Researcher: Which surface does this minibinder cover on CdiI, the ribonuclease toxin immunity protein from Stenotrophomonas?

Target: MIMLSLFEAYDDRDPQWVAKAYFDRIYELGIFVRVVGQLSSGNGYGVDGAYCAFPDPDSFYEEDRFEGVRFIYGQGDGAETLFLSGAEFFALMEAACKSYVESAGEGGVELIKIISESPLR

Starting binder: GPKFVYSDELQRRVEAAFEEARAASQRGNARIARFFPPGVDDEEELRRHLLANPQRHEALRRALEELRAQ

Computed backbone of the complex, before any changes:
């Protein structure tokens, strides 16, 4: 079986693999446009085994006062964490969106508008 | 704090664990109470913290399983 993905040929040596895996999982689940709508507004989104979260500088919890954007991919104790800068995050999200539009996925026009209007740019 | 959205399945699973843990903490269970520190006034912040971090809610789930086994 050949599984369609937004990012080609990456493995655990790719410094951004956790984030790429997140977007590919969201794509595989058929919710890509919905999730990017949330992320582009600065809202985190999680599914089982794939999380993207934004920092809360006022949190009681120190681990929530991080800088950048946090991705977690995997299950339980095997989950991996990656932090991207805001610029790295937005560039990767744009790359994922470009790939999605090229695949002629549903809602590509809406997605272009969402990215163009994002306050995270 | 920033908003965090979940799939329906993740929401159901984690919220069920959170509610069971709250009840156990209110009954004074020390193992569970550590997840509800007295310095956190905003329950929505606590909920968001647990839901956005799978290792943390998994630790809570394991503590609840130990409680049920007693």
């Amino acid at each position: 079986m050949i599984m369609l993905s937004l990012f080609e040929a990456y493995d655990d040596r790719d410094p951004q693999w956790v984030a790429k895996a997140y977007f590919d999982r969201i794509y595989e689940l058929g919710i890509f446009v919905r999730v990017v709508g949330q992320l582009s507004s600065g809202n985190g989104y999680g599914v089982d085994g794939a999380y993207c979260a934004f920092p809360d500088p006022d949190s009681f919890y120190e681990e929530d006062r991080f800088e950048g954007v946090r991705f977690i991919y995997g299950q339980g104790d095997g989950a991996e964490t990656l932090f991207l800068s805001g610029a790295e995050f937005f560039a990767l999200m744009e790359a994922a969106c470009k790939s999605y539009v090229e695949s002629a996925g549903e809602g590509g026009v809406e997605l272009i508008k969402i990215i163009s209007e994002s306050p995270l740019r | 704090g920033p908003k965090f959205v979940y799939s329906d399945e993740l929401q159901r699973r984690v919220e069920a664990a959170f509610e069971e843990a709250r009840a156990a903490s209110q009954r004074g269970n020390a193992r569970i109470a550590r997840f509800f520190p007295p310095g956190v006034d905003d329950e929505e912040e606590l909920r968001r913290h647990l839901l956005a971090n799978p290792q943390r809610h998994e630790a809570l789930r394991r503590a609840l399983e130990e409680l049920r086994a007693q």

Modeller: It covers an exposed strand edge, nearby aromatic side chains and an acidic stretch of loop and helix. All structures and binding outcomes here are predicted rather than measured.

Researcher: What does R13G/F35Q do to the starting binder?

Modeller: Binder Arg13, in the first helix, forms a salt bridge with target Asp48, while Phe35 grazes target Tyr61. Predicted affinity is about the same, so the starting design remains the current lead. Neither replacement holds a steady contact, suggesting that this bridge is dispensable.

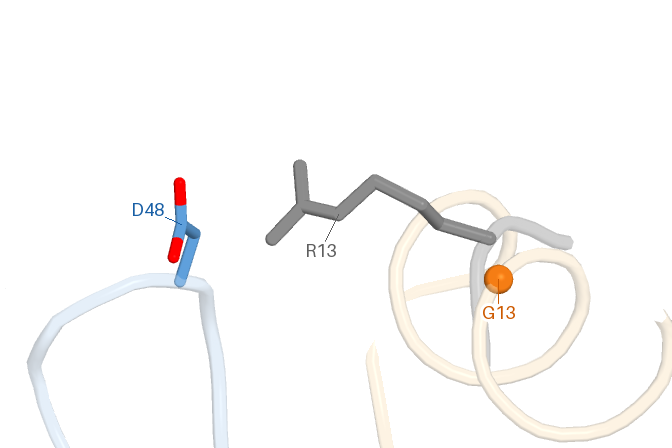
R13G near target Asp48, with the old side chain gray, the new residue orange and target residues blue. Throughout, dashed lines are the polar contacts of just the one model drawn; the discussion ignores those that don't recur across predictions.

Researcher: And H49M/P54W?

Modeller: Binder His49, in the third helix, touches target Tyr61 and Glu63 and hydrogen-bonds to Asp64. Pro54, in the fourth, rests against target Tyr51 and Ile72. This candidate is expected to be a much weaker binder, with no reliable placement. Methionine cannot replace histidine's hydrogen bonding, and tryptophan may overfill the proline's space.

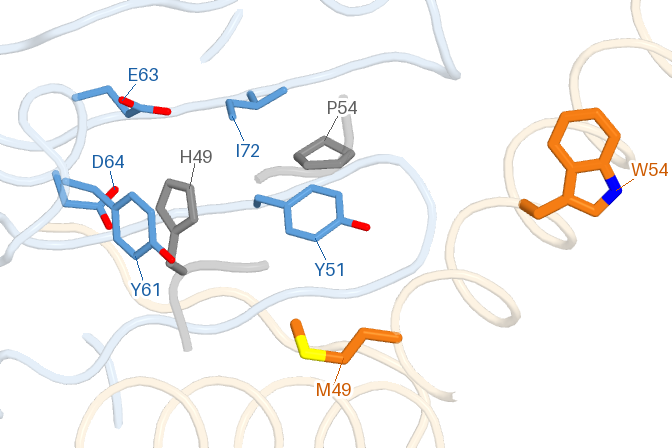
H49M/P54W overlaid on the earlier pose, with target Tyr51, Tyr61, Glu63, Asp64 and Ile72.

Researcher: What about K3R/F4M?

Modeller: Binder Lys3 touches target Asn43 and makes a backbone hydrogen bond to Gly44. Phe4, on the binder's strand, lies against target Gly44, Tyr45, Gly46, Tyr51 and Ala53. Predicted affinity is higher, and this becomes the current lead. Arg3 keeps the backbone bond, Met4 trades target Gly46 for Cys52, and binder Tyr6 now reaches target Gly46 and Tyr51. Flexible methionine may let the strand settle better, though arginine could contribute too.

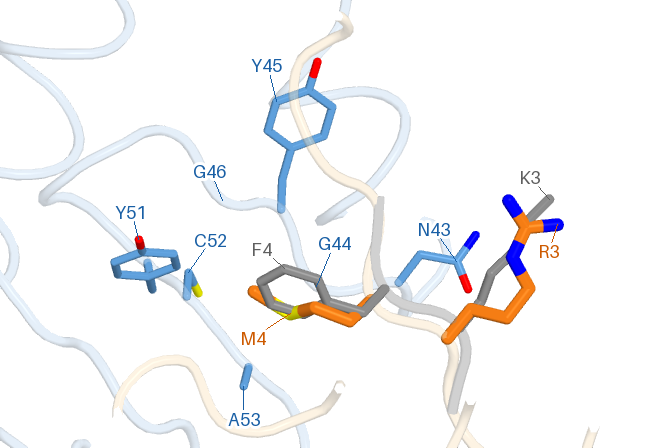
K3R/F4M beside target Asn43 through Gly46 and Tyr51 through Ala53.

Researcher: How does P37A/R56F compare with that?

Modeller: Binder Pro37, in a loop, leans on target Phe60. Arg56, in the fourth helix, touches target Tyr61 and forms salt bridges with Glu63 and Asp64. The modelled interaction gets far weaker, and no pose is trustworthy. Phenylalanine cannot pair with those acids, and alanine may loosen the loop.

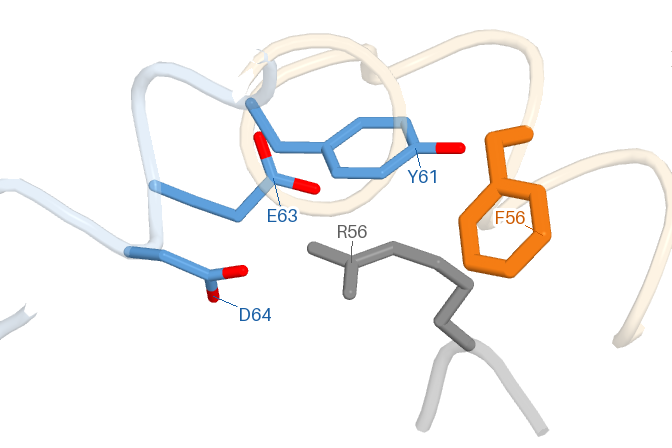
R56F overlaid on the earlier pose, with target Tyr61, Glu63 and Asp64.

Researcher: What happens with S7R/P54W?

Modeller: Binder Ser7 bonds backbone to backbone with target Gly46, and Pro54 contacts target Tyr51 and Ile72. The pair is predicted to be very harmful, leaving the placement uncertain. Tryptophan again may crowd the site, although arginine could also disrupt the strand's end.

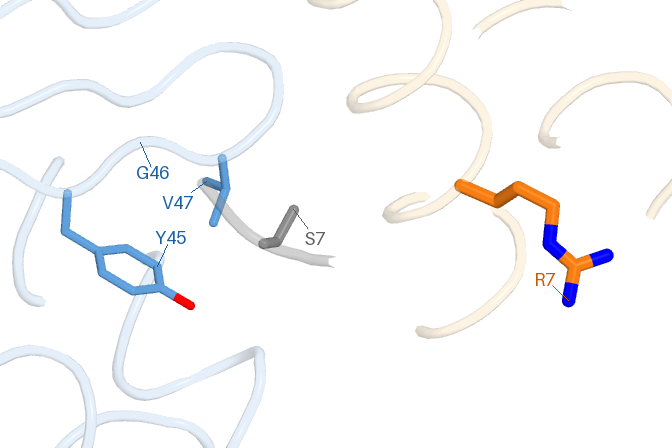
S7R overlaid on the earlier pose, with target Tyr45, Gly46 and Val47.

Researcher: And D8K/R13A?

Modeller: Binder Asp8 has no lasting target contact, while Arg13 pairs with target Asp48. These substitutions are predicted to be harmless, but the current lead stays. Neither new residue engages the target, and binder Leu10 now touches target Asp48. Again the bridge seems optional, perhaps because water competes for the charges.

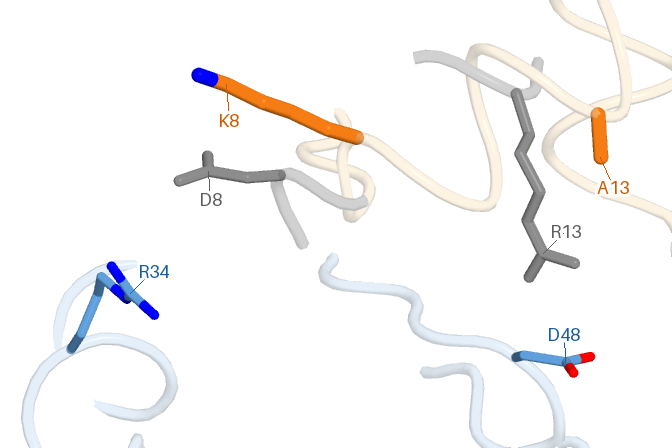
D8K/R13A with target Arg34 and Asp48.

Researcher: Where does V5Q/S7E leave things?

Modeller: Binder Val5 makes backbone hydrogen bonds with target Gly44 and Gly46 and touches Tyr45, while Ser7 bonds to target Gly46. Predicted affinity is much lower. Both positions lose their hold on the target. Side chains can matter even where the backbone does the bonding: valine favors strands, and these longer polar residues may upset the pairing.

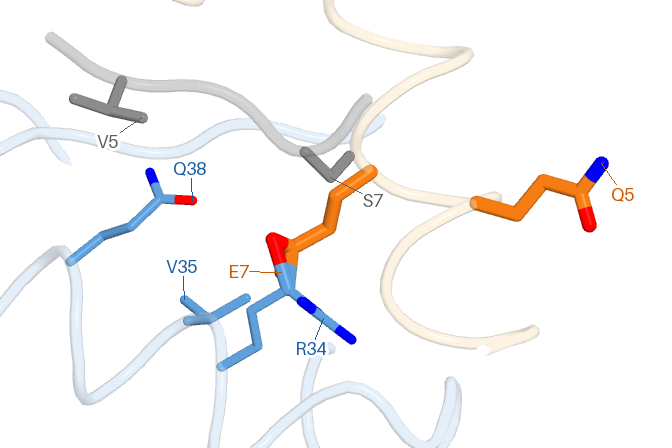
V5Q/S7E with the old binder overlaid on the new pose, near target Arg34, Val35 and Gln38.

Researcher: What about P54L/R56A?

Modeller: Binder Pro54 sits against target Tyr51 and Ile72, and Arg56 engages target Tyr61, Glu63 and Asp64. This is expected to hurt badly, and no dependable pose emerges. Alanine removes the positive charge and leucine lacks proline's rigidity, so either could be responsible.

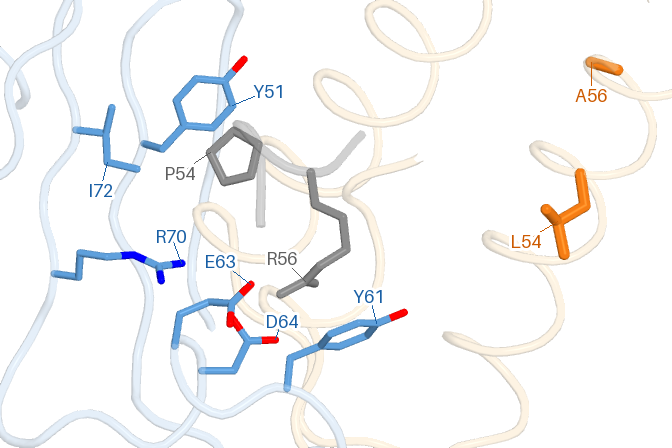
P54L/R56A overlaid on the earlier pose, with target Tyr51, Tyr61, Glu63, Asp64, Arg70 and Ile72.

Researcher: How does M4K/D8L fare?

Modeller: Binder Met4 nestles among target Gly44, Tyr45, Tyr51, Cys52 and Ala53, whereas Asp8 has no steady partner. The modelled interaction gets weaker. Lys4 only brushes target Gln38, Leu8 stays unengaged, and binder Arg3 and Val5 lose their backbone bonds to target Gly44. A charge probably suits this largely nonpolar patch poorly.

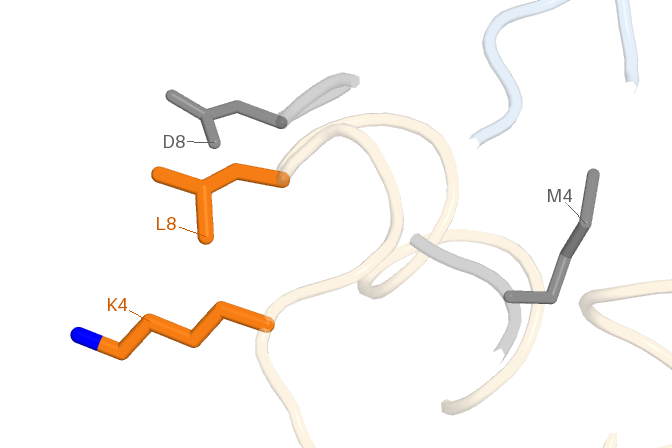
M4K/D8L with the old binder overlaid on the new pose and no target residue close enough to draw.

Researcher: And L10F/F35K?

Modeller: Binder Leu10, in the first helix, contacts target Val47 and Tyr51. Phe35, in the second, hydrogen-bonds through its backbone to target Tyr61. This candidate is expected to be a far weaker binder and has no convincing pose. The new ring may fit poorly, or lysine may unsettle the binder's own packing.

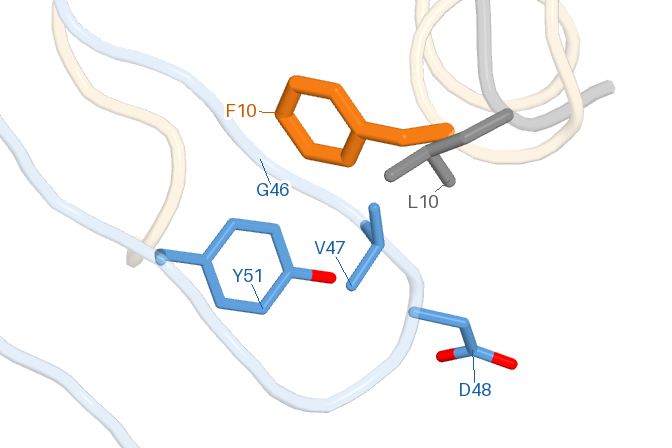
L10F overlaid on the earlier pose, with target Gly46, Val47, Asp48 and Tyr51.

Researcher: What does M4F/N53S do?

Modeller: Binder Met4 occupies the patch around target Tyr45 and Tyr51, and Asn53, in a loop, skims target Glu63, Asp64 and Arg70. Predicted affinity is much lower. Phe4 regains its original contacts, binder Tyr6 loses target Gly46 and Tyr51, and Ser53 has no steady partner. That fits a preference for methionine, but asparagine may also help position the fourth helix.

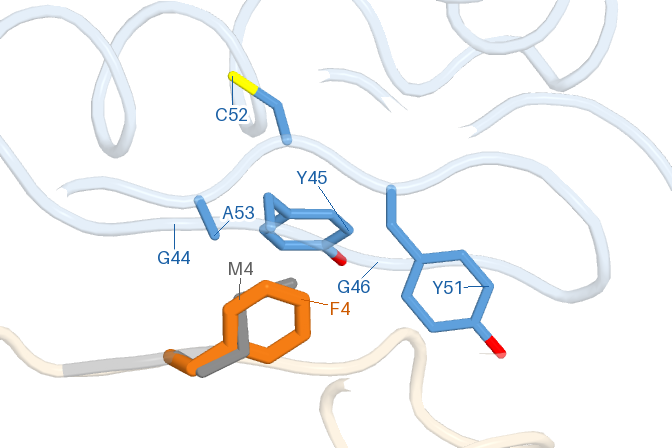
M4F beside target Gly44, Tyr45, Gly46, Tyr51, Cys52 and Ala53.

Researcher: And P54L/R56S?

Modeller: Binder Pro54 meets target Tyr51 and Ile72, while Arg56 pairs with target Glu63 and Asp64. The modelled interaction gets far weaker, with no credible placement. Serine is polar but lacks arginine's reach and charge. With leucine present again, the two effects cannot be separated.

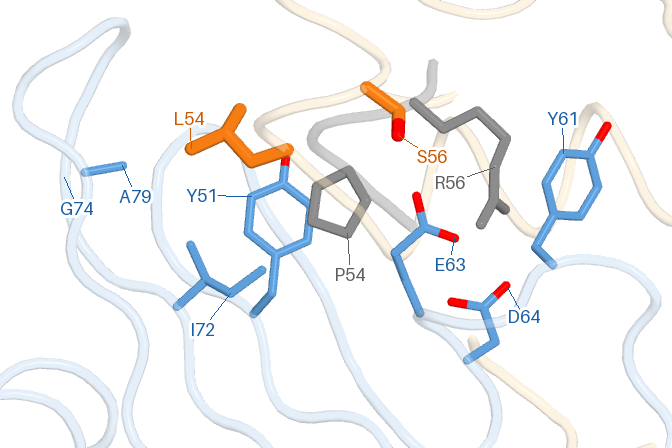
P54L/R56S with target Tyr51, Tyr61, Glu63, Asp64 and Ile72.

Researcher: What about H57Y/A59E?

Modeller: Both lie in the binder's fourth helix, where His57 grazes target Tyr51 and Ala59 makes no steady contact. The pair is predicted to be helpful and joins the current lead. Neither new side chain holds onto the target. Elsewhere, binder His49 gains a hydrogen bond to target Glu63, while binder Arg48 loses its bridge to target Asp56. The contacts do not clearly explain the gain.

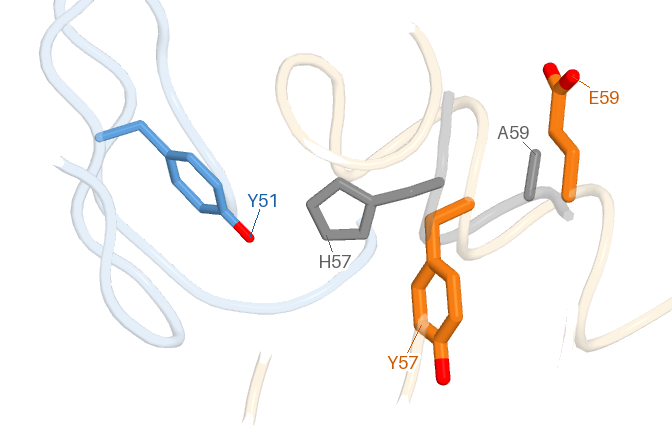
H57Y/A59E near target Tyr51.

Researcher: How does L10F/L46M compare?

Modeller: Binder Leu10 touches target Val47, Asp48 and Tyr51, and Leu46, in the third helix, rests on target Tyr61. Predicted affinity is lower. Phe10 retains only target Tyr51, and Met46 scarcely reaches target Tyr61. Leucine's branched shape may fit both sites better.

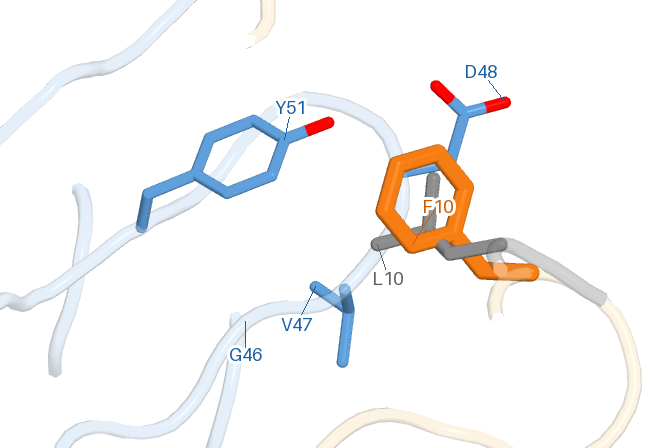
L10F beside target Gly46, Val47, Asp48 and Tyr51.

Researcher: And L50F/E58V?

Modeller: Neither binder Leu50, in the third helix, nor Glu58, in the fourth, steadily contacts the target. This candidate is expected to be a stronger binder and becomes the current lead. Phe50 reaches target Tyr61, and Val58 meets target Tyr51. Both plausibly add nonpolar cover to these rings, though their shares are unknown.

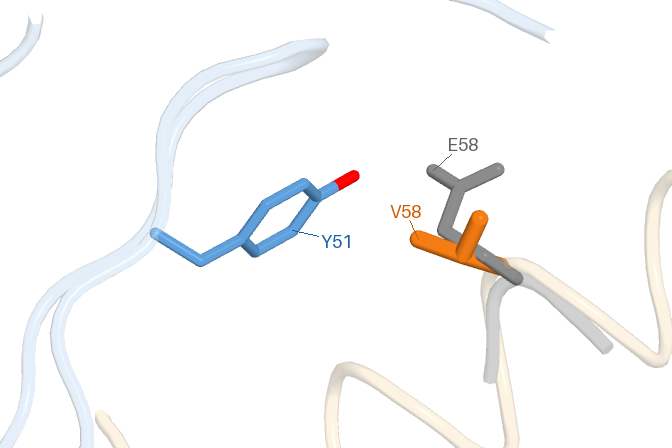
E58V with the old binder overlaid on the new pose, beside target Tyr51.

Researcher: What happens with F36M/Q55Y?

Modeller: Binder Phe36, in a loop, brushes target Tyr61, and Gln55, in the fourth helix, lies against target Arg70 and Ile72. The change is expected to hurt greatly. Met36 still only brushes the target, Tyr55 trades target Ile72 for Glu63, and binder Asn53 loses its hydrogen bond to target Glu63. Tyrosine may crowd this polar area, or methionine may support the fold less well.

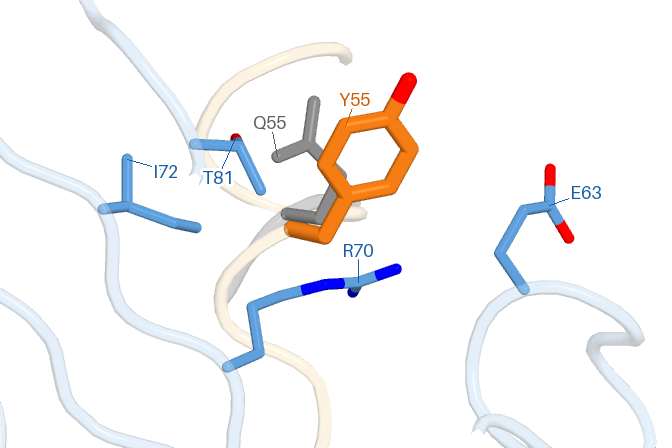
Q55Y beside target Glu63, Arg70, Ile72 and Thr81.

Researcher: And L10S/E45I?

Modeller: Binder Leu10 spans target Gly46, Val47, Asp48 and Tyr51, while Glu45, in the third helix, touches target Phe60. The modelled interaction gets much weaker. Ser10 keeps target Val47 and hydrogen-bonds to the Asp48 backbone, but loses Gly46 and Tyr51. Ile45 loses target Phe60. The new bond apparently cannot repay the lost packing.

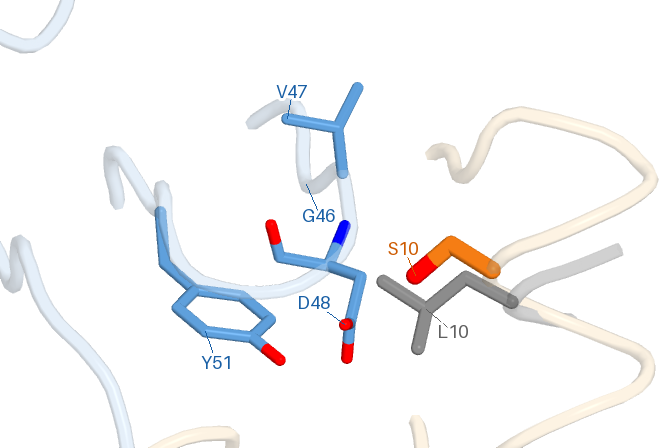
L10S beside target Gly46, Val47, Asp48 and Tyr51.

Researcher: What about H49F/F50M?

Modeller: Binder His49 contacts target Ser59, Phe60 and Tyr61 and hydrogen-bonds to the Phe60 backbone, while Phe50 leans on target Tyr61. Predicted affinity is far lower. Phe49 still touches both target rings but cannot make that bond, and Met50 only skims target Tyr61. Lost hydrogen bonding and thinner aromatic packing may both matter.

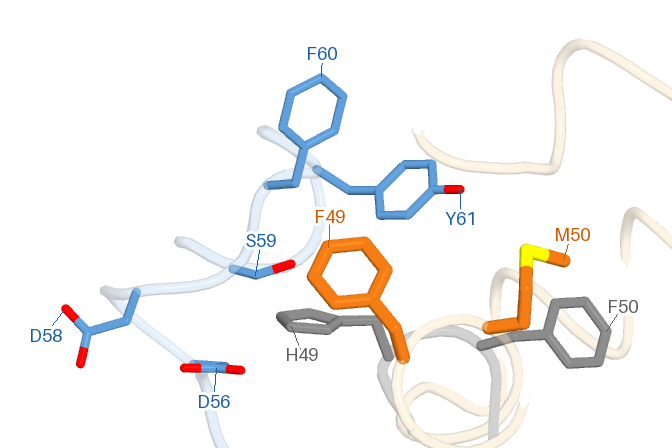
H49F/F50M with target Asp56, Asp58, Ser59, Phe60 and Tyr61.

Researcher: Which design is best overall?

Modeller: The one carrying K3R/F4M/L50F/H57Y/E58V/A59E. Its predicted affinity is far higher than the starting binder's, and its modelled interface is confident.

Final binder: GPRMVYSDELQRRVEAAFEEARAASQRGNARIARFFPPGVDDEEELRRHFLANPQRYVELRRALEELRAQ

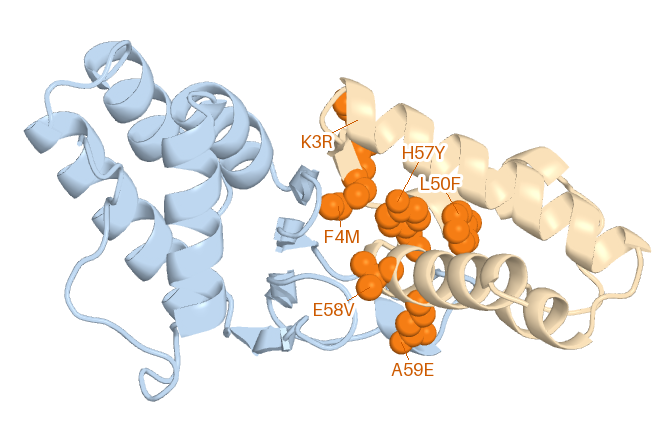
The whole final complex, with the target pale blue, the binder pale orange and side chains that differ from the start as orange spheres.

Researcher: So what does this target want from a binder?

Modeller: Substitutions came in pairs, so individual preferences are inferred. The predictions favor a binder strand paired with target Gly44 and Gly46, carrying flexible, nonpolar Met4, strand-forming Val5 and small Ser7. Around target Tyr51, they favor the binder's moderately sized Leu10, Pro54 and Val58. Target Phe60 and Tyr61 suit binder Pro37, aromatic Phe50 and hydrogen-bonding His49. The acids at target Glu63 and Asp64 suit polar Asn53 and positive Arg56 on the binder, with Gln55 alongside, whereas the bridge from binder Arg13 appears optional.

On the binder, the predictions argue against a charge at position 4, long polar side chains at 5 and 7, larger residues at 10, 54 and 55, serine at 10, and giving up the hydrogen bonding at 49 or the positive charge at 56.